Researcher: The target is a FeoA family protein from an unclassified Hydrogenobaculum: MRLVEATQDKELKIKGYVVKGHNENPGWKRKLISMGIVPGVSVKILRKDDRNMILKVYNSRISICNCLADKVEVE

The starting nanobody, numbered sequentially, is: QVQLVESGGGLVQAGGSLRLSCAASGFTASTYDMYWYRQAPGKEREWVAAILAGDDSTEYADSVKGRFTISRDNAKNTVYLQMNSLKPEDTAVYYCYVKIGVPYWGQGTQVTVSA

Structure prediction before any mutation:
Amino acid sequence: MRLVEATQDKELKIKGYVVKGHNENPGWKRKLISMGIVPGVSVKILRKDDRNMILKVYNSRISICNCLADKVEVE
Amino acid sequence: QVQLVESGGGLVQAGGSLRLSCAASGFTASTYDMYWYRQAPGKEREWVAAILAGDDSTEYADSVKGRFTISRDNAKNTVYLQMNSLKPEDTAVYYCYVKIGVPYWGQGTQVTVSA
Repeated sequence: MRLVEATQDKELKIKGYVVKGHNENPGWKRKLISMGIVPGVSVKILRKDDRNMILKVYNSRISICNCLADKVEVE
Repeated sequence: QVQLVESGGGLVQAGGSLRLSCAASGFTASTYDMYWYRQAPGKEREWVAAILAGDDSTEYADSVKGRFTISRDNAKNTVYLQMNSLKPEDTAVYYCYVKIGVPYWGQGTQVTVSA
């Protein structure tokens, strides 16, 4: 399931990224990693609208666009 | 098959340093993104550092930036975490992680930082 499609206020676990090729480190992937959105991390959607969402990652709140959320797989 | 074995943990005083090792077997470590996580007692496991396949670029959690350095020795198939300026808050079990289809975790190595 993509993070952009996930239910608000539910504990989710990051599975990985939607990548097209091996060993590619596009700017969006590096940005997600730098924000702590990495495989095996638990996150929760606190708010979302048509463009963006606010995520809880550990004790932090971060904002990402739905375009980035569409590149993340969760379970 | 795929195995990750962490070592190098121990007891150290605040301000000290430790170097953790993650020996990889059953796969070529340089071809996958590799990660360090840590888990303190009673807390959720948290991400610490990443080294990315392809260009070996690195990323760090804000709580460790400037103090920790992740690196990879391809000849030894080993990933390292150099931890400097250690604080009591860094006390945790440190885990190495890779995803090759499915997630693989090491057994962990204990780091204890005394005040």

Modeller: All structures and binding changes here are predicted, not measured.

Researcher: Is the binder mutant D33N with Y97Q an upgrade over the start?

Modeller: No, it's a large predicted downgrade. In the starting binder, D33 in CDR1 forms a salt bridge with target K29, and Y97 in CDR3 rests against target P39. The edits remove a charge and an aromatic ring together. The mutant can't be placed reliably, so its contacts are unknown.

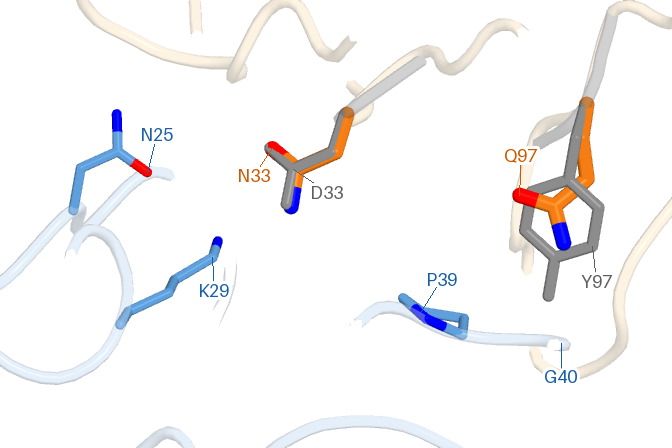
D33N and Y97Q laid onto the earlier design's pose, with old side chains gray, new ones orange, and target N25, K29, P39 and G40 blue. Each close-up shows one of several predicted models, with close polar atoms joined by dashes; the description keeps to bonds found in a majority of the models.

Researcher: Does E59G with Y97N make a weaker binder?

Modeller: Yes, far weaker than the start, as modelled. Binder E59 in CDR2 pairs with target R30 and lies against I33 and S34, all on a helix. Glycine only grazes I33, and binder N97 loses target P39. Binder S57 picks up target R30, but that apparently can't compensate.

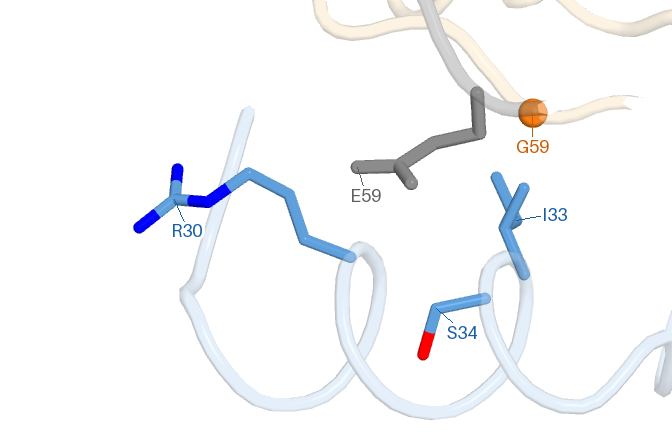
E59G beside target R30, I33 and S34.

Researcher: Is Y35I with E59P bad news for binding?

Modeller: Yes, predicted binding suffers badly. Binder Y35 in CDR1 covers target V38 and P39, whereas isoleucine hardly reaches P39. The proline keeps target I33 but gives up S34 and the R30 salt bridge. Either edit could be responsible.

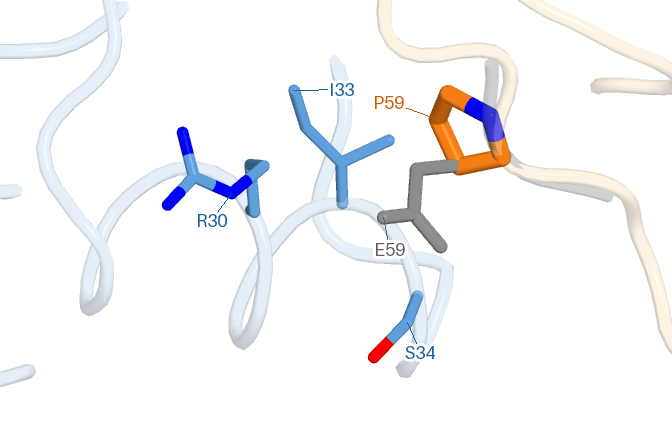
E59P with target R30, I33 and S34.

Researcher: Does P103E weaken or strengthen the binder's grip?

Modeller: It strengthens the predicted grip. Binder P103 in CDR3 has no lasting contact, while glutamate forms a salt bridge with target K13, the likely source of the gain. In the framework, Y37 gains target V41, and E44 no longer sits near the like-charged target E11, though binder K99 loses a hydrogen bond to the target's K15 backbone. This becomes the best design so far.

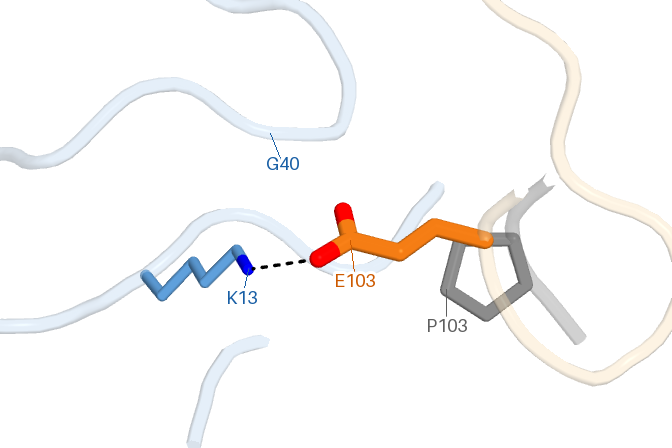
P103E near target K13 and G40.

Researcher: With P103E carried forward, is binding lost with D33A and D55Y?

Modeller: Yes, computed binding declines sharply. Alanine can't form the salt bridge to target K29, and a bulky ring replaces the CDR2 aspartate that hydrogen-bonds to target N25. No trustworthy arrangement of the complex emerges, and the two effects can't be separated.

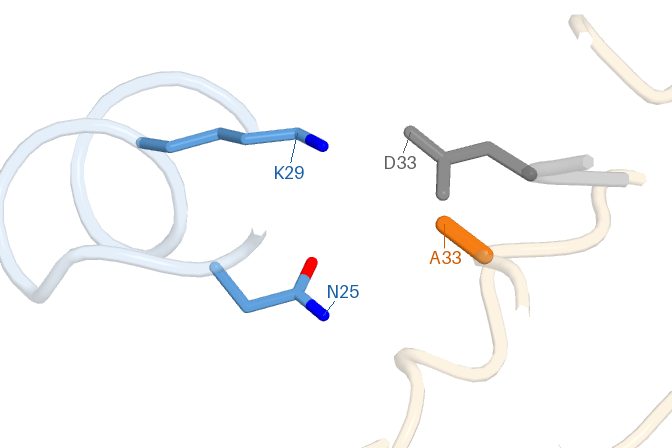
D33A beside target N25 and K29.

Researcher: Is D33E alone bad news for the binder?

Modeller: Yes, it's predicted to bind less well than the best design so far. Glutamate keeps the salt bridge to target K29, and binder T31 and Y32 even gain contacts with target H22. The contacts don't explain the drop, though the shorter aspartate may simply fit better.

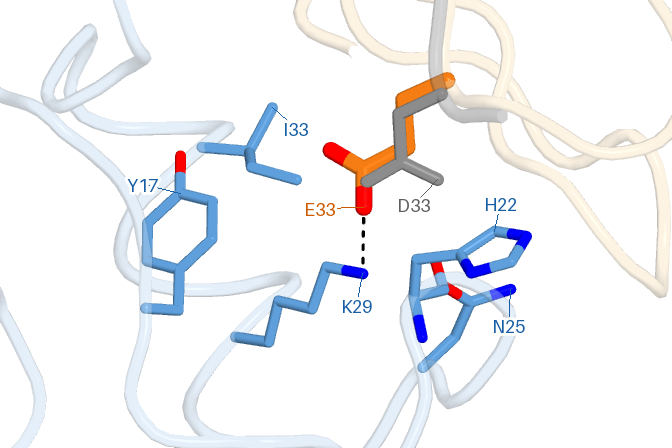
D33E among target Y17, H22, N25, K29 and I33.

Researcher: Is Y35A an upgrade over the best design so far?

Modeller: No, it's a steep downgrade in the prediction. Alanine loses the tyrosine's hold on target V38 and P39, and binder Y37 picking up V38 doesn't rescue it. As a lone edit, it suggests this nonpolar stretch of target loop needs a large side chain over it.

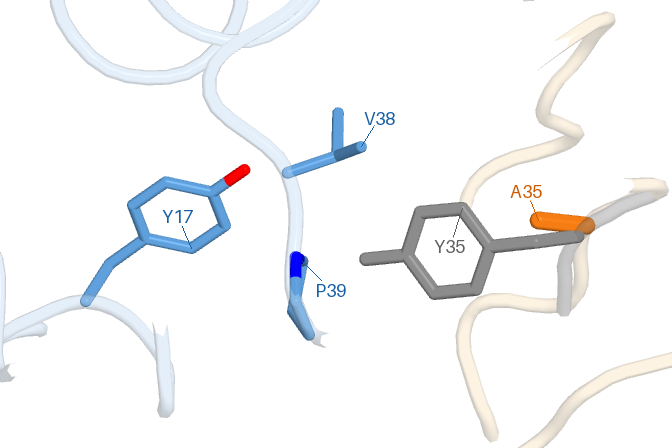
Y35A facing target Y17, V38 and P39.

Researcher: Does A53M make it a weaker binder?

Modeller: Not weaker, just about equivalent as computed, so it isn't kept. This CDR2 residue trades contact with target N23 for E24, while its backbone still hydrogen-bonds to target N25. That bond needs no particular side chain, which may explain the tolerance.

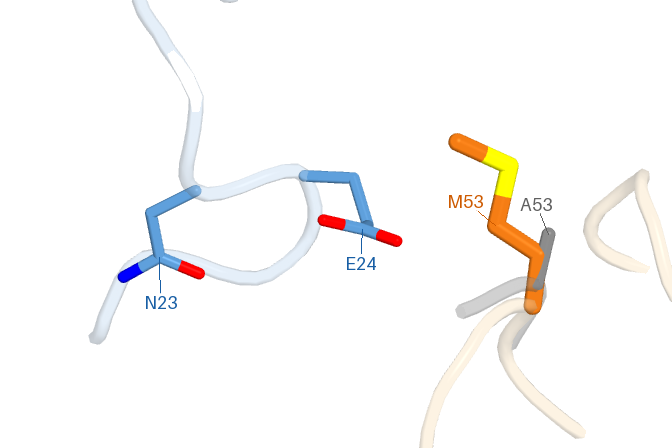
A53M next to target N23 and E24.

Researcher: Does L52F spell trouble for binding?

Modeller: Yes, expected binding suffers greatly. Binder L52 in CDR2 nestles against target N25 and I33. Phenylalanine touches both and adds R30, but neighbouring binder A53 loses its backbone hydrogen bond to target N25. The ring may be too bulky for the loop to sit as before.

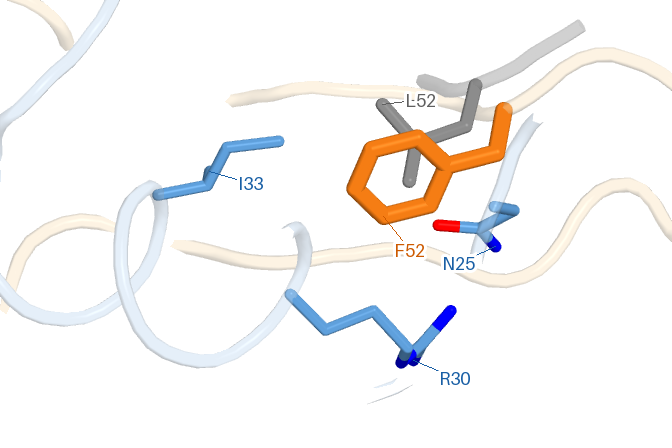
L52F with target N25, R30 and I33.

Researcher: Do A53Q and K99N together loosen or tighten the grip?

Modeller: They're predicted to tighten it. Binder Q53 keeps alanine's contact with target N23 and the backbone bond to N25. In CDR3, K99 lies against target K15, which asparagine only brushes. Parting two positive charges may help, but neither edit is isolated here. Both join P103E in the best design so far.

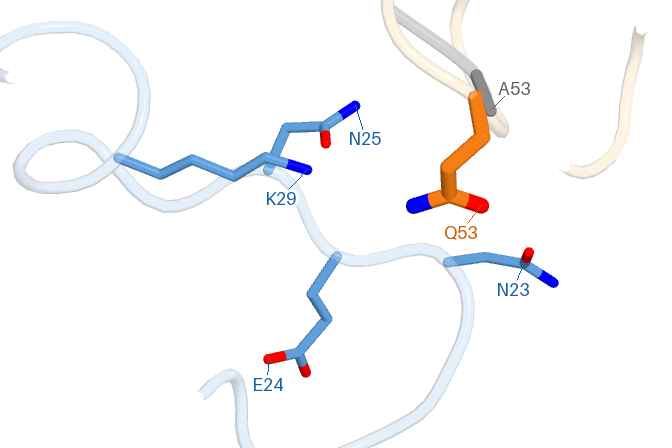
A53Q near target N23, E24, N25 and K29.

Researcher: Is binding lost on adding E59F and N99R?

Modeller: No, predicted binding is gained, and both edits carry forward. Binder F59 lies against target R30 and I33, while binder D55 takes over the salt bridge to R30. Binder R99 sits against the like-charged target K15 but also forms a salt bridge with target E75. Binder Y37 adds a hydrogen bond to the target's V41 backbone, and binder Q53 meets target E24. Either edit, or both, could drive the gain.

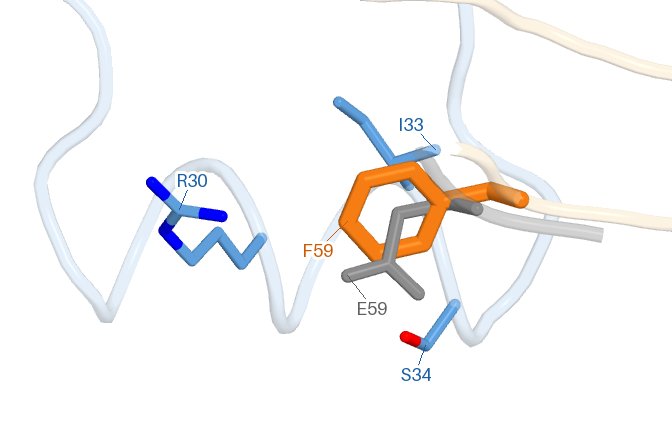
E59F alongside target R30, I33 and S34.

Researcher: Is D33W with E103D an upgrade on that design?

Modeller: No, it's a major computed downgrade, with no dependable placement on the target. Both original residues form salt bridges, binder D33 to target K29 and binder E103 to target K13. Tryptophan swaps charge for bulk, and aspartate shortens the reach, so both bridges may be at risk.

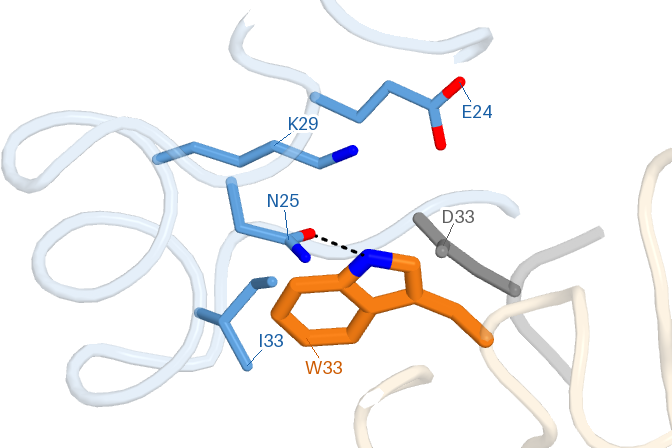
D33W among target E24, N25, K29 and I33.

Researcher: Does F59Q with Y97V give a weaker binder?

Modeller: Yes, much weaker by prediction. Binder Q59 still contacts target R30 and I33 and adds a hydrogen bond to R30's backbone. Valine, however, loses the tyrosine's contacts with target P39 and G40, including a hydrogen bond to G40's backbone. The bonds from binder Y37 to target V41 and binder R99 to target E75 also go. That points toward Y97V without proving it.

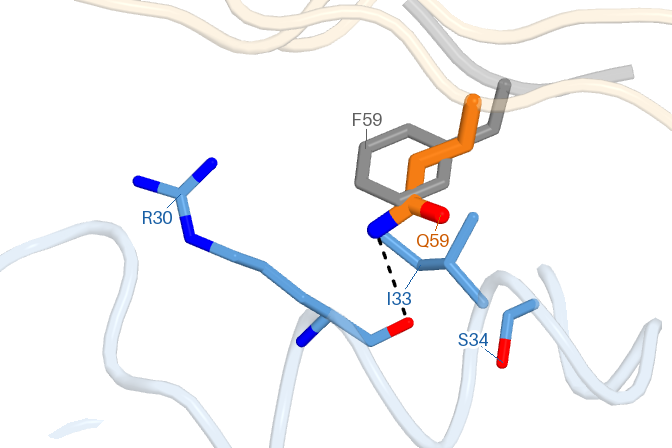
F59Q beside target R30, I33 and S34.

Researcher: Is R99D bad news for binding?

Modeller: Yes, modelled binding falls a long way. Aspartate might seem a natural partner for target K15, but it scarcely reaches it and forfeits the salt bridge to target E75. Binder Y37 also loses target G40 and its bond to V41. Since an earlier design does well with asparagine here, repulsion from E75 may add to the cost.

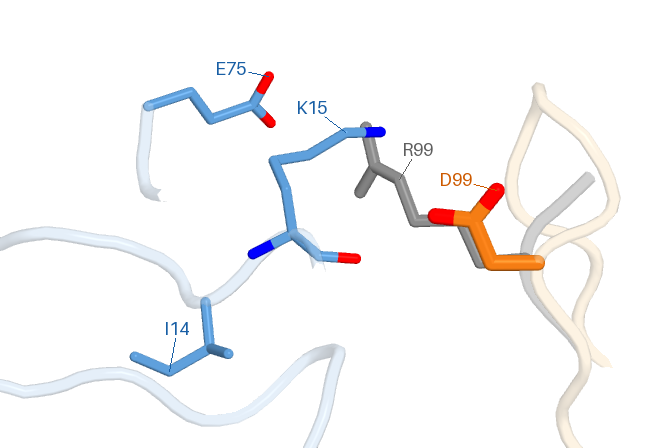
R99D near target I14, K15 and E75.

Researcher: Do A50I and S57Y weaken or strengthen the grip?

Modeller: They weaken the predicted grip severely. In CDR2, isoleucine makes fuller contact with target I33 than alanine does, and tyrosine leans on target R30 where serine made a hydrogen bond. Meanwhile binder Y37 loses target V41, and binder W47 loses target G36. The added bulk may push the framework away.

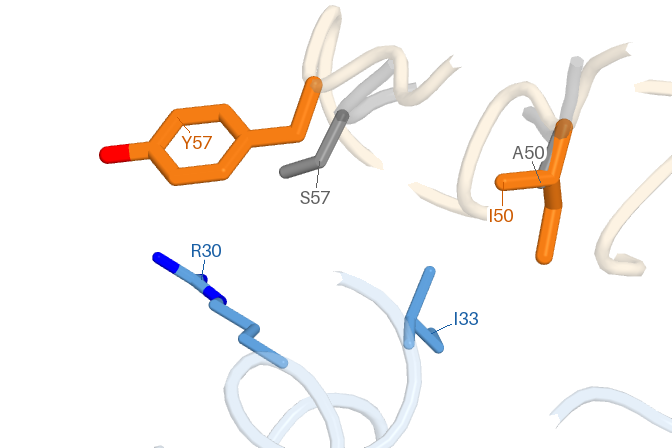
S57Y and A50I with target R30 and I33.

Researcher: Is binding lost with L52I and R99T?

Modeller: Yes, it's expected to decline. Binder I52 keeps target I33 but loses N25, and binder D55 also loses its hydrogen bond to N25. Binder T99 touches target P39 in place of K15 and E75. Both loops give something up, so the cause is unresolved.

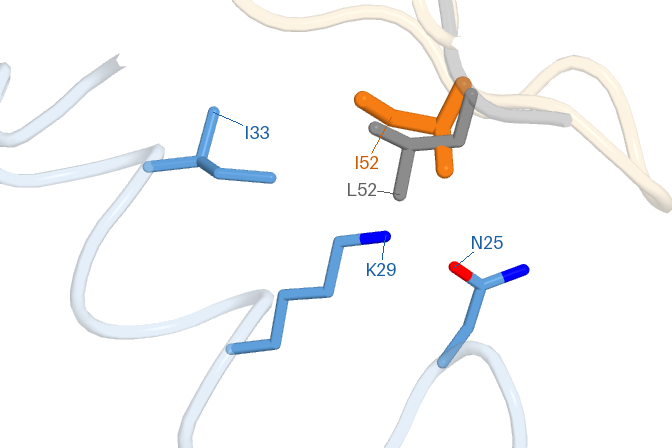
L52I next to target N25, K29 and I33.

Researcher: Are F59G and Y97E bad news for the binder?

Modeller: Yes, very bad news for predicted binding. Glycine leaves target R30 and only skims I33, while glutamate keeps none of the tyrosine's hold on target P39 and G40. Binder Y35 and Y37 lose contacts too. Removing both rings probably leaves these patches poorly covered.

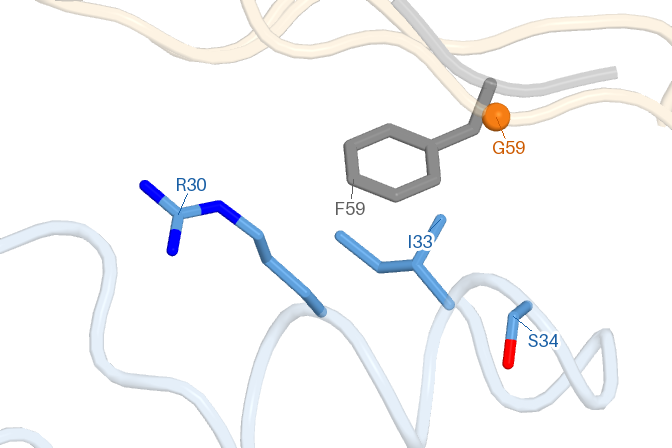
F59G facing target R30, I33 and S34.

Researcher: Is Q53S an upgrade over the best design so far?

Modeller: No, it's predicted to be a sideways move, so Q53 stays. Serine hydrogen-bonds to target E24 where glutamine rests against it, and the backbone bond to target N25 persists. Again, the side chain here seems to matter little.

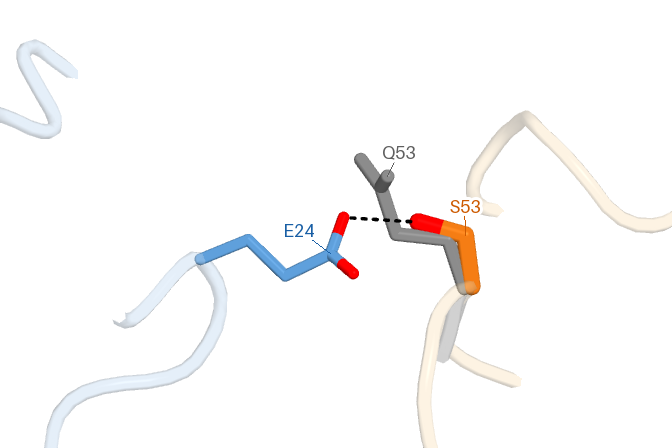
Q53S beside target E24.

Researcher: Which design is best overall?

Modeller: The one carrying A53Q, E59F, K99R and P103E. Its interface is modelled with confidence, and it is predicted to bind far better than the start: QVQLVESGGGLVQAGGSLRLSCAASGFTASTYDMYWYRQAPGKEREWVAAILQGDDSTFYADSVKGRFTISRDNAKNTVYLQMNSLKPEDTAVYYCYVRIGVEYWGQGTQVTVSA

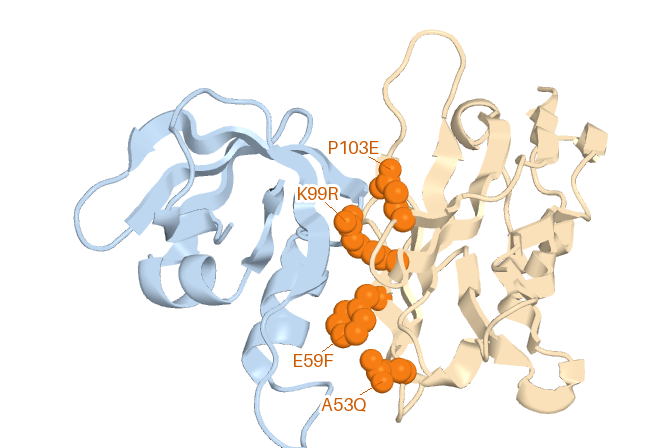
The whole final complex, with the target pale blue, the binder pale orange and side chains that differ from the start as orange spheres.

Researcher: What does this target want from a binder?

Modeller: The predictions favor tyrosines at binder positions 35 and 97 over target V38, P39 and G40, supported by framework Y37 and W47. The evidence is firmer for Y35, since Y97 only changes in pairs. Against the target helix bearing R30 and I33, they favor binder L52 and F59, with D55 and S57 as polar partners for that arginine.

They also favor matched charges with suitable reach: binder D33 for target K29, binder E103 for target K13, and binder R99 for target E75. Binder position 53 bonds through its backbone and accepts varied side chains.

In the binder, they argue against replacing D33, even with glutamate, shrinking either key tyrosine, or putting phenylalanine at 52 or aspartate at 99. Paired edits also caution against glycine or proline at 59, and against enlarging 50 and 57 together.